The target was a KOW domain-containing protein from Bacteroidota.

Target sequence: MKKWYVAYVLSRHEKKTAERLTKMGIENFLPVQEEIRQWTHRRQKVTRVVIPMMIFVHATPQERAEVLTLSSVSRYMVLRGEHTPAVIPDLQMERFKFMLDYSEEAVEMCSTPLAPGEMVRVIKGPLAGMEGELVNVDGRSKVVVRLEMLGYAGVDMPVGFVEAVK

Starting minibinder: DENEEKDEKIAEELKEEFEEEKEKGEVLQLKRIQAFFFWFYNLFKEMGSEGLARMFLSLILFLAKLIEEGEKLEEERRRRQ

Folding the sequences together gives this model.
């Protein structure tokens, strides 16, 4: 059964590691963002690694061990006081992937205290399927994820793009 | 604990890379990294891992400082032009 783990990799080797894992048949996810670069006479799309030195792998126990045979992989992320790699729940990975694919609307941090909002699911747009709290901040409707004691991470969302979660 | 020491080394390497990004004027990239670290922070808080949550909180705060510095440098360049 496959589970999601976080592997630390050598700096500037993230893309090569992802390519190698894919060739080995090991499912992986390397967060990247598209970037348009202006050259003298043309524009070029490039992809940029969002977080250096990390890659997600979706692996069976056997595949998990195979990942460590790569010289560019140093170790897995492990919870303090534990000996086995931390497992990222599938739902959390799906939420994260949805947020990264949202290239037009930047995730915003809000430190202003917010009253709890109604739980909703996004039903339109590139973030369809995302769940969060629907709140109003400065006259704008947002779907937010509560970051206890720190505030919220949120995305502007038209009210017609969401529905209540029962 | 052994994981804590290893994590501290990774965090220091990351901070060095973030300083490079600030010097290049890549403030938007730093903000993207910070948002990603908020996701990690929330995840480990939910899992009850105070140690990892604290590590990511420290990185978030370090990035906040660099983002502020980077925005000031960018504004200064605009004023000189």
């Amino acid at each position: 059964m496959k589970k999601w783990y976080v592997a630390y990799v050598l700096s500037r080797h993230e893309k090569k590691t992802a390519e190698r894992l894919t060739k080995m048949g090991i499912e992986n996810f390397l967060p990247v963002q598209e970037e348009i670069r202006q050259w003298t006479h043309r524009r070029q799309k490039v992809t940029r690694v969002v977080i250096p030195m990390m890659i997600f792998v979706h692996a069976t126990p056997q595949e998990r061990a195979e990942v460590l045979t790569l010289s560019s992989v140093s170790r897995y992320m492990v919870l303090r006081g534990e000996h086995t790699p931390a497992v990222i729940p599938d739902l959390q990975m799906e939420r994260f992937k949805f947020m990264l694919d949202y290239s037009e609307e930047a995730v915003e941090m809000c430190s202003t205290p917010l009253a709890p909002g109604e739980m909703v699911r996004v039903i339109k747009g590139p973030l369809a399927g995302m769940e969060g709290e629907l709140v109003n901040v400065d006259g704008r409707s947002k779907v937010v994820v509560r970051l206890e004691m720190l505030g919220y991470a949120g995305v502007d969302m038209p009210v017609g793009f969401v529905e209540a979660v029962k | 604990d052994e994981n804590e020491e290893k994590d501290e080394k990774i965090a220091e390497e990351l901070k060095e890379e973030f300083e490079e990004e600030k010097e290049k004027g890549e403030v938007l990239q730093l903000k993207r990294i910070q948002a990603f670290f908020f996701w990690f922070y929330n995840l480990f808080k939910e899992m009850g891992s105070e140690g990892l949550a604290r590590m990511f909180l420290s990185l978030i705060l370090f990035l906040a400082k660099l983002i502020e510095e980077g925005e000031k440098l960018e504004e200064e360049r605009r004023r000189r032009q």

All structures and effects on binding were computed, not measured.

## Mutant 1: M55L

M55L likely left complex formation unaffected. On binder helix 3, methionine had only grazed target Y8 and R80, and leucine grazed R80 alone, so there was probably little to gain or lose. The starting sequence remained the working design.

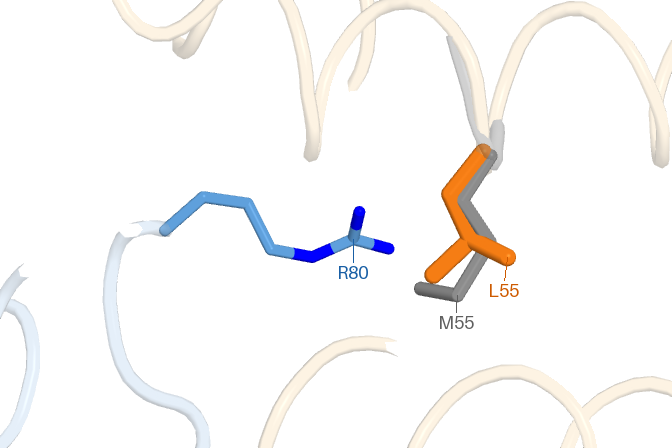
M55L near target R80, with the old binder overlaid on the new pose, the old side chain gray, the new one orange and target residues blue. Only one of the repeated predictions is pictured each time, with dashes for its possible hydrogen bonds; only those that persist from model to model count as bonds in the text.

## Mutant 2: Y41W+L52F

Y41W+L52F gave a far worse predicted binder and was dropped. L52 on helix 3 had rested against target M77 and L79, while Y41 on helix 2 had no stable contact. The mutant could not be placed reliably, so contacts cannot explain the result.

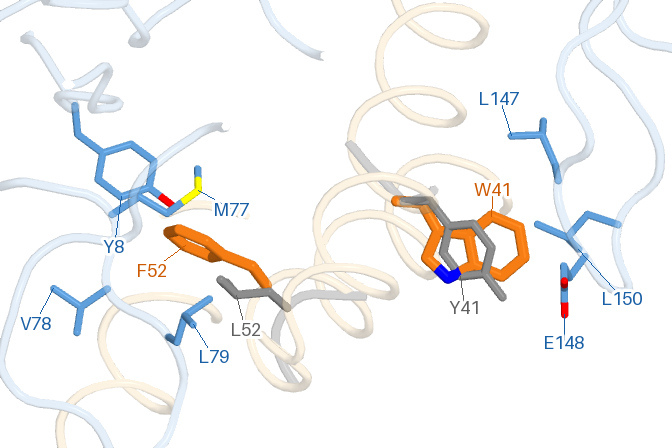
Y41W+L52F overlaid on the earlier pose, with target residues including M77, L79 and L150.

## Mutant 3: D1N+E26R

In this binder, D1N+E26R did not appreciably alter predicted binding and was not kept. Position 1 lost its hydrogen bond to the backbone of target G81. Loop residue 26 still touched target R48, but a like-charge pairing replaced its salt bridge, suggesting that neither polar link was essential.

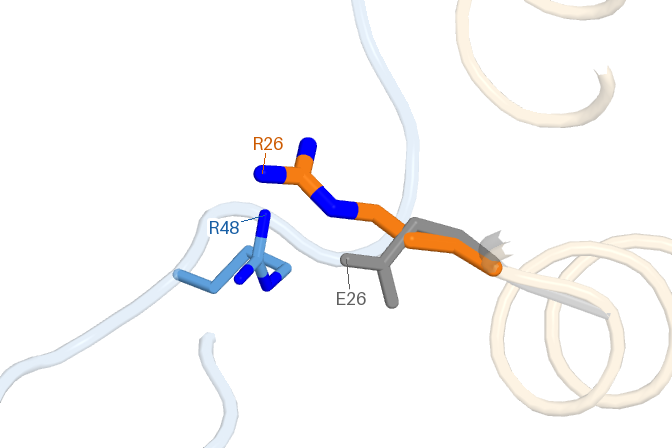
E26R beside target R48, with the old binder overlaid on the new pose.

## Mutant 4: Q29F+L52A

Predicted affinity fell after Q29F+L52A, and the pair was discarded. On helix 2, F29 lay against target R48 and V50 but lacked glutamine's hydrogen bonds to the V49 and V50 backbone. The short A52 lost target M77 and scarcely reached L79. Either edit could have been responsible.

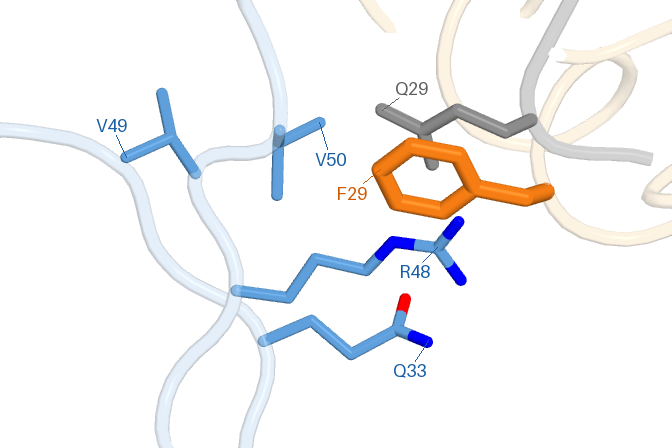
Q29F with target Q33, R48, V49 and V50.

## Mutant 5: E17Y

The E17Y mutant was predicted to bind better and became the working design. This helix 1 position gave up a hydrogen bond to target S11 while staying against P52. Aromatic rings pack well on proline, which may have outweighed the lost bond.

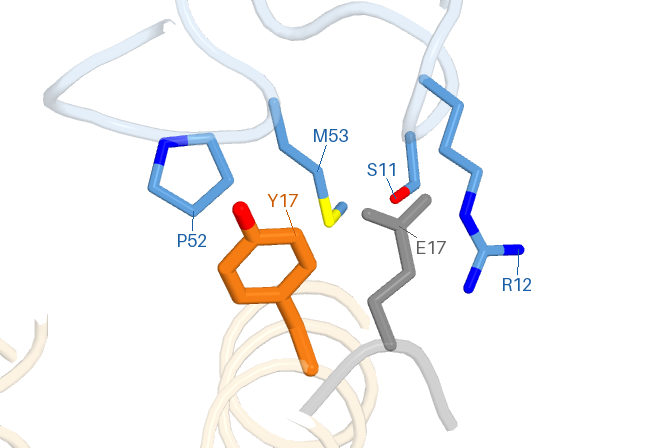
E17Y with target S11, R12, P52 and M53.

## Mutant 6: Q29H

Q29H likely favored complex formation and was carried forward. Histidine kept the contact with target R48 and exchanged a hydrogen bond to the V49 backbone for packing against V50. A compact polar ring may suit this spot, though phenylalanine, never tried alone, had reached the same residues.

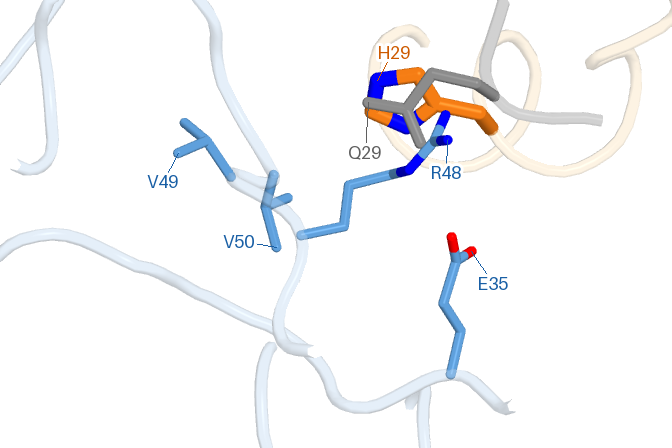
Q29H with target E35, R48, V49 and V50.

## Mutant 7: S49L

S49L made a much worse binder in the prediction and was rejected. The loop serine had only brushed target L79 and R80. Leucine settled against L79, but binder F44 lost that partner, H29 lost target V50, and E46 lost its hydrogen bond to target Q92. The larger side chain may have disturbed the seating of helix 2.

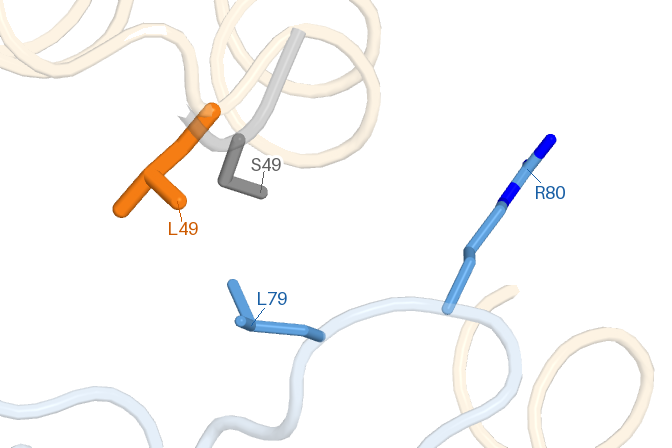
S49L beside target L79 and R80.

## Mutant 8: H29E+F37R

In this binder, H29E+F37R sharply reduced predicted binding and was set aside. H29 had lain against target R48 and V50, and F37 on helix 2 had lightly touched I51 and M54. No reliable pose emerged. Placing charges near nonpolar side chains may have been costly, but neither edit was isolated.

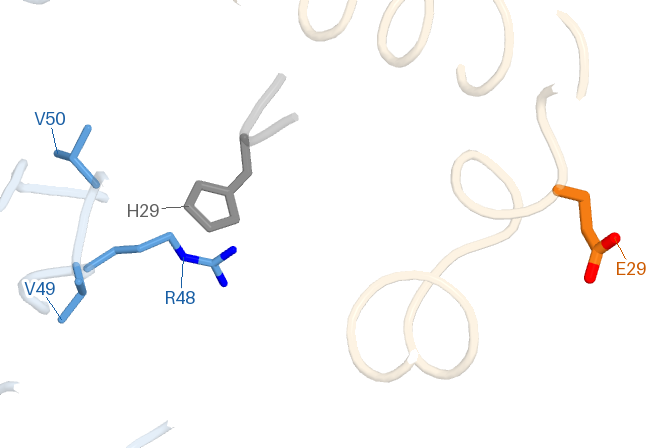
H29E overlaid on the earlier pose, with target R48, V49 and V50.

## Mutant 9: I33T+F36A

Predicted affinity improved after I33T+F36A, and both helix 2 edits joined the working design. Position 33 traded packing against target P52 for a hydrogen bond to the V50 backbone, while binder F18 picked up P52. A36 retained target I51 and F96 but gave up V50, M99 and L100. The new bond, relief of crowding, or both could explain the gain.

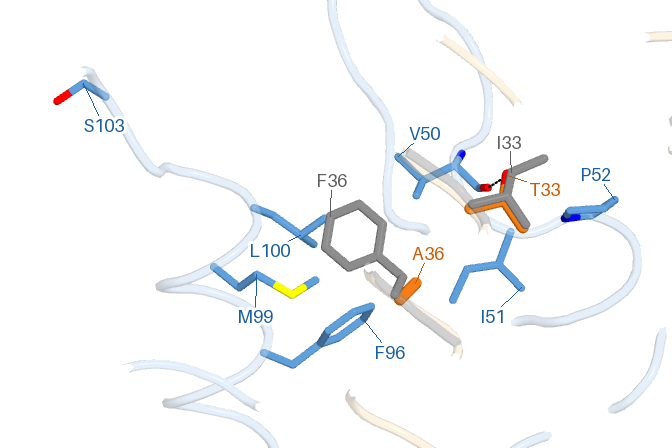
I33T+F36A with target residues including V50, I51, P52 and F96.

## Mutant 10: E13D+Y41S

The E13D+Y41S mutant was expected to bind worse and was not retained. On helix 1, aspartate touched target M53 as glutamate had. Y41 by now lay against target M149, a contact serine could not keep, and binder F40 also lost target M77. Reduced nonpolar packing is a plausible cause, though the edits were not separated.

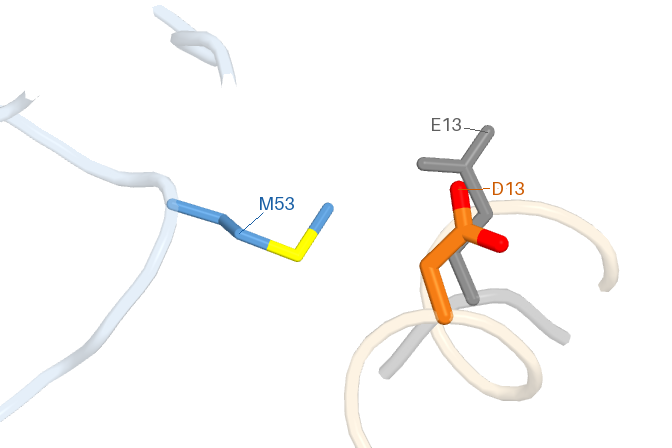
E13D beside target M53.

## Mutant 11: A35I

A35I likely disfavored complex formation, so alanine stayed. On helix 2, isoleucine turned a glancing touch of target M99 into firm packing, while binder F38 left target L150 and gained V107 and M130. These contacts do not clearly explain the decline.

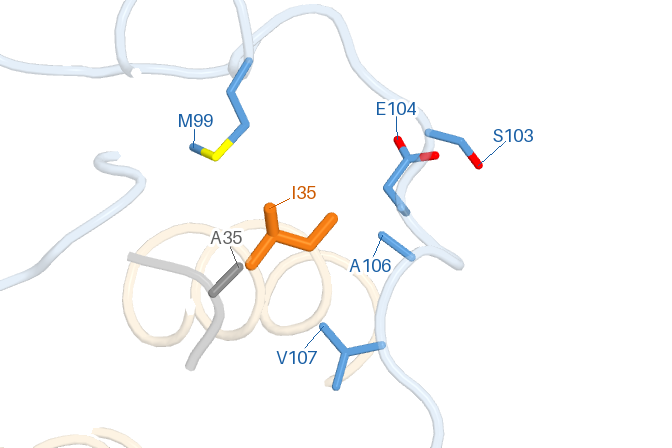
A35I with target M99, S103, E104, A106 and V107.

## Mutant 12: E20R

E20R brought no real change in predicted binding and was not adopted. The helix 1 salt bridge to target R12 became a like-charge pairing, and the pose shifted. A new salt bridge between binder R32 and target E35 may have compensated. F38 again lost target L150, so that loss need not be costly.

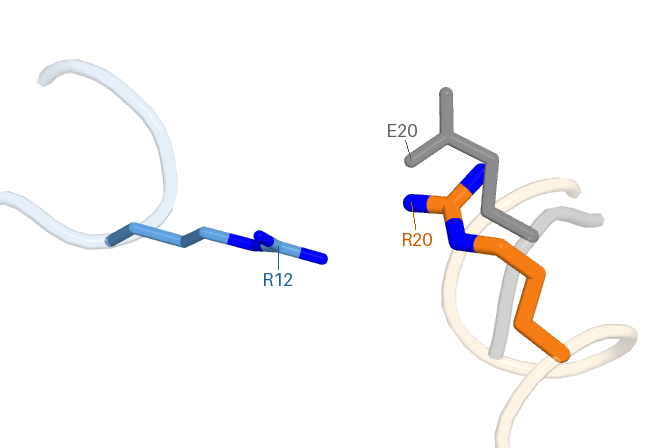
E20R beside target R12.

## Mutant 13: H29Y+N42L

In this binder, H29Y+N42L reduced modelled binding and was dropped. Y29 kept target R48, added E35 and hydrogen-bonded through its own backbone to Q33. Farther along helix 2, L42 touched target M130 as asparagine had. The contacts offer no clear cause.

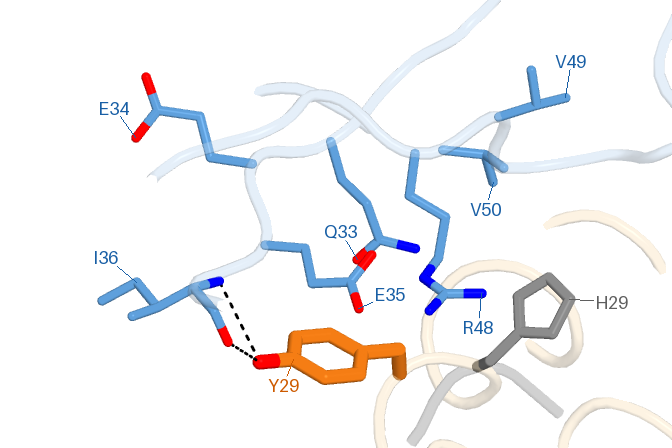
H29Y with target residues including Q33, E35 and R48.

## Mutant 14: L52V+L57V

Computed affinity dropped steeply after L52V+L57V, so both helix 3 leucines stayed. V52 held target L79 but lost M77, and position 57 switched from target L150 to L147. Binder F40 also lost target V6 and M77. Valine is shorter than leucine and less favorable in helices, and either property may have mattered.

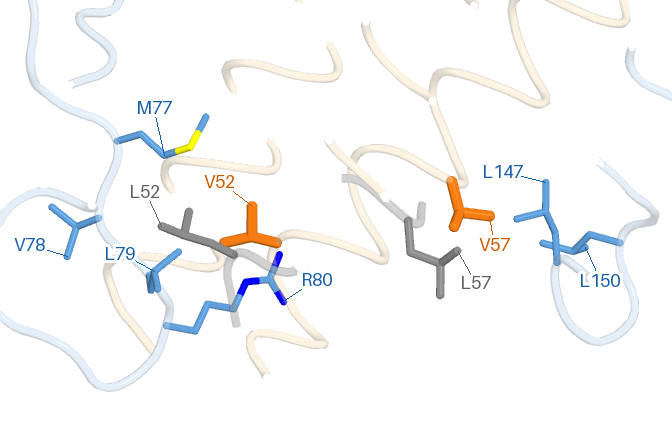
L52V+L57V with target residues including M77, L79, L147 and L150.

## Mutant 15: N42M

The N42M mutant was predicted to bind worse and was discarded. Methionine kept the contact with target M130 and also reached V145, so lost packing here was not the cause. Both mutants with a nonpolar residue at 42 fared worse, hinting that the smaller, polar asparagine suited the site.

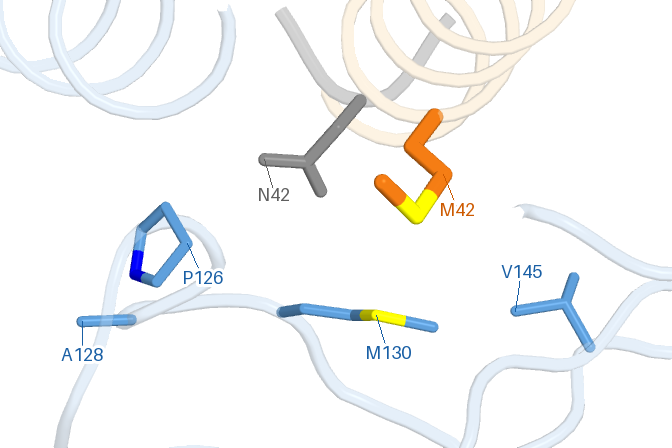
N42M with target P126, A128, M130 and V145.

## Mutant 16: D1E+L14F

D1E+L14F likely made little difference to complex formation, and the working design stood. Neither acid at position 1 held a stable contact. On helix 1, F14 kept target P52 and M53 and added M54, suggesting room for a ring without an evident benefit.

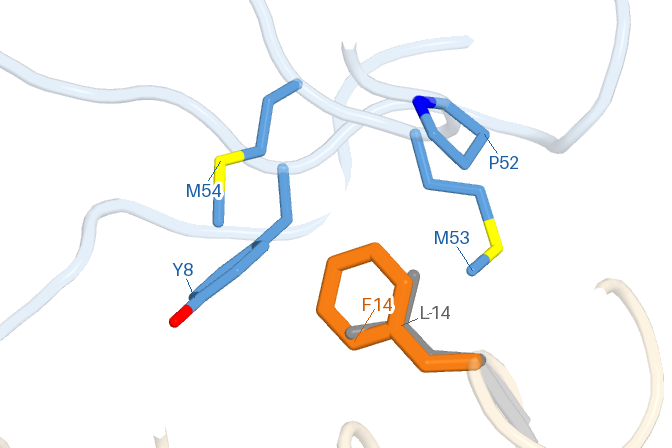
L14F with target Y8, P52, M53 and M54, with the old binder overlaid on the new pose.

## Mutant 17: R54D

R54D left predicted binding about the same and was not kept. The helix 3 arginine had sat near the similarly charged target R80. Aspartate removed that pairing but formed no lasting contact, so the repulsion was probably minor.

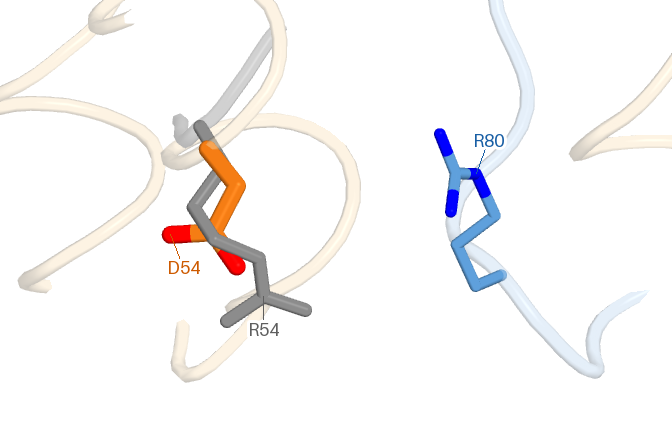
R54D near target R80.

## The final design

The best design carried E17Y+Q29H+I33T+F36A. It was predicted to bind far better than the start, with a confidently modelled interface.

Final sequence: DENEEKDEKIAEELKEYFEEEKEKGEVLHLKRTQAAFFWFYNLFKEMGSEGLARMFLSLILFLAKLIEEGEKLEEERRRRQ

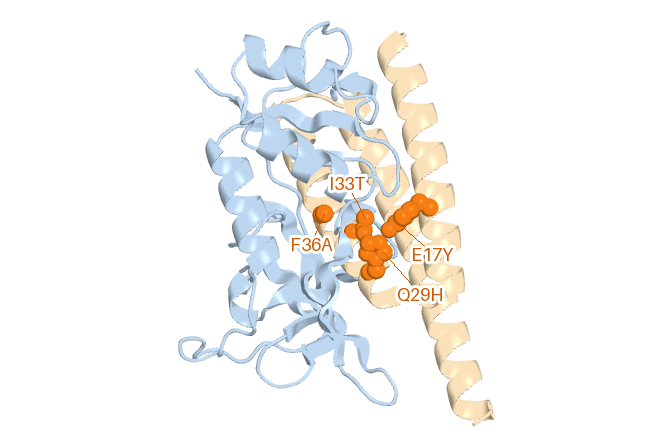
The final complex, with the target pale blue, the binder pale orange and side chains differing from the start as orange spheres.

## What this target wants

The predictions favor a nonpolar core on binder helices 2 and 3. W39 and L43 met the target around I88 and Q92, while F40, F44, M47, L52 and F56 covered the patch formed by target M54, M77 and L79. Binder F38, Y41 and L57 met the region from target L147 to L150. Most of these positions were never edited, so their roles are inferred from contacts. Paired edits support keeping F37, Y41, L52 and L57.

Around target R48 to P52, the predictions favor tyrosine at binder position 17, histidine at 29, and a hydrogen-bonding threonine at 33 together with a small alanine at 36. They argue against larger nonpolar replacements for A35, N42 and S49, each of which added local packing yet lowered predicted binding, and against charging positions 29 and 37 together. Mutants that reversed the binder's charge at 20, 26 or 54 changed little, suggesting that fit matters more to this target than those charge pairings.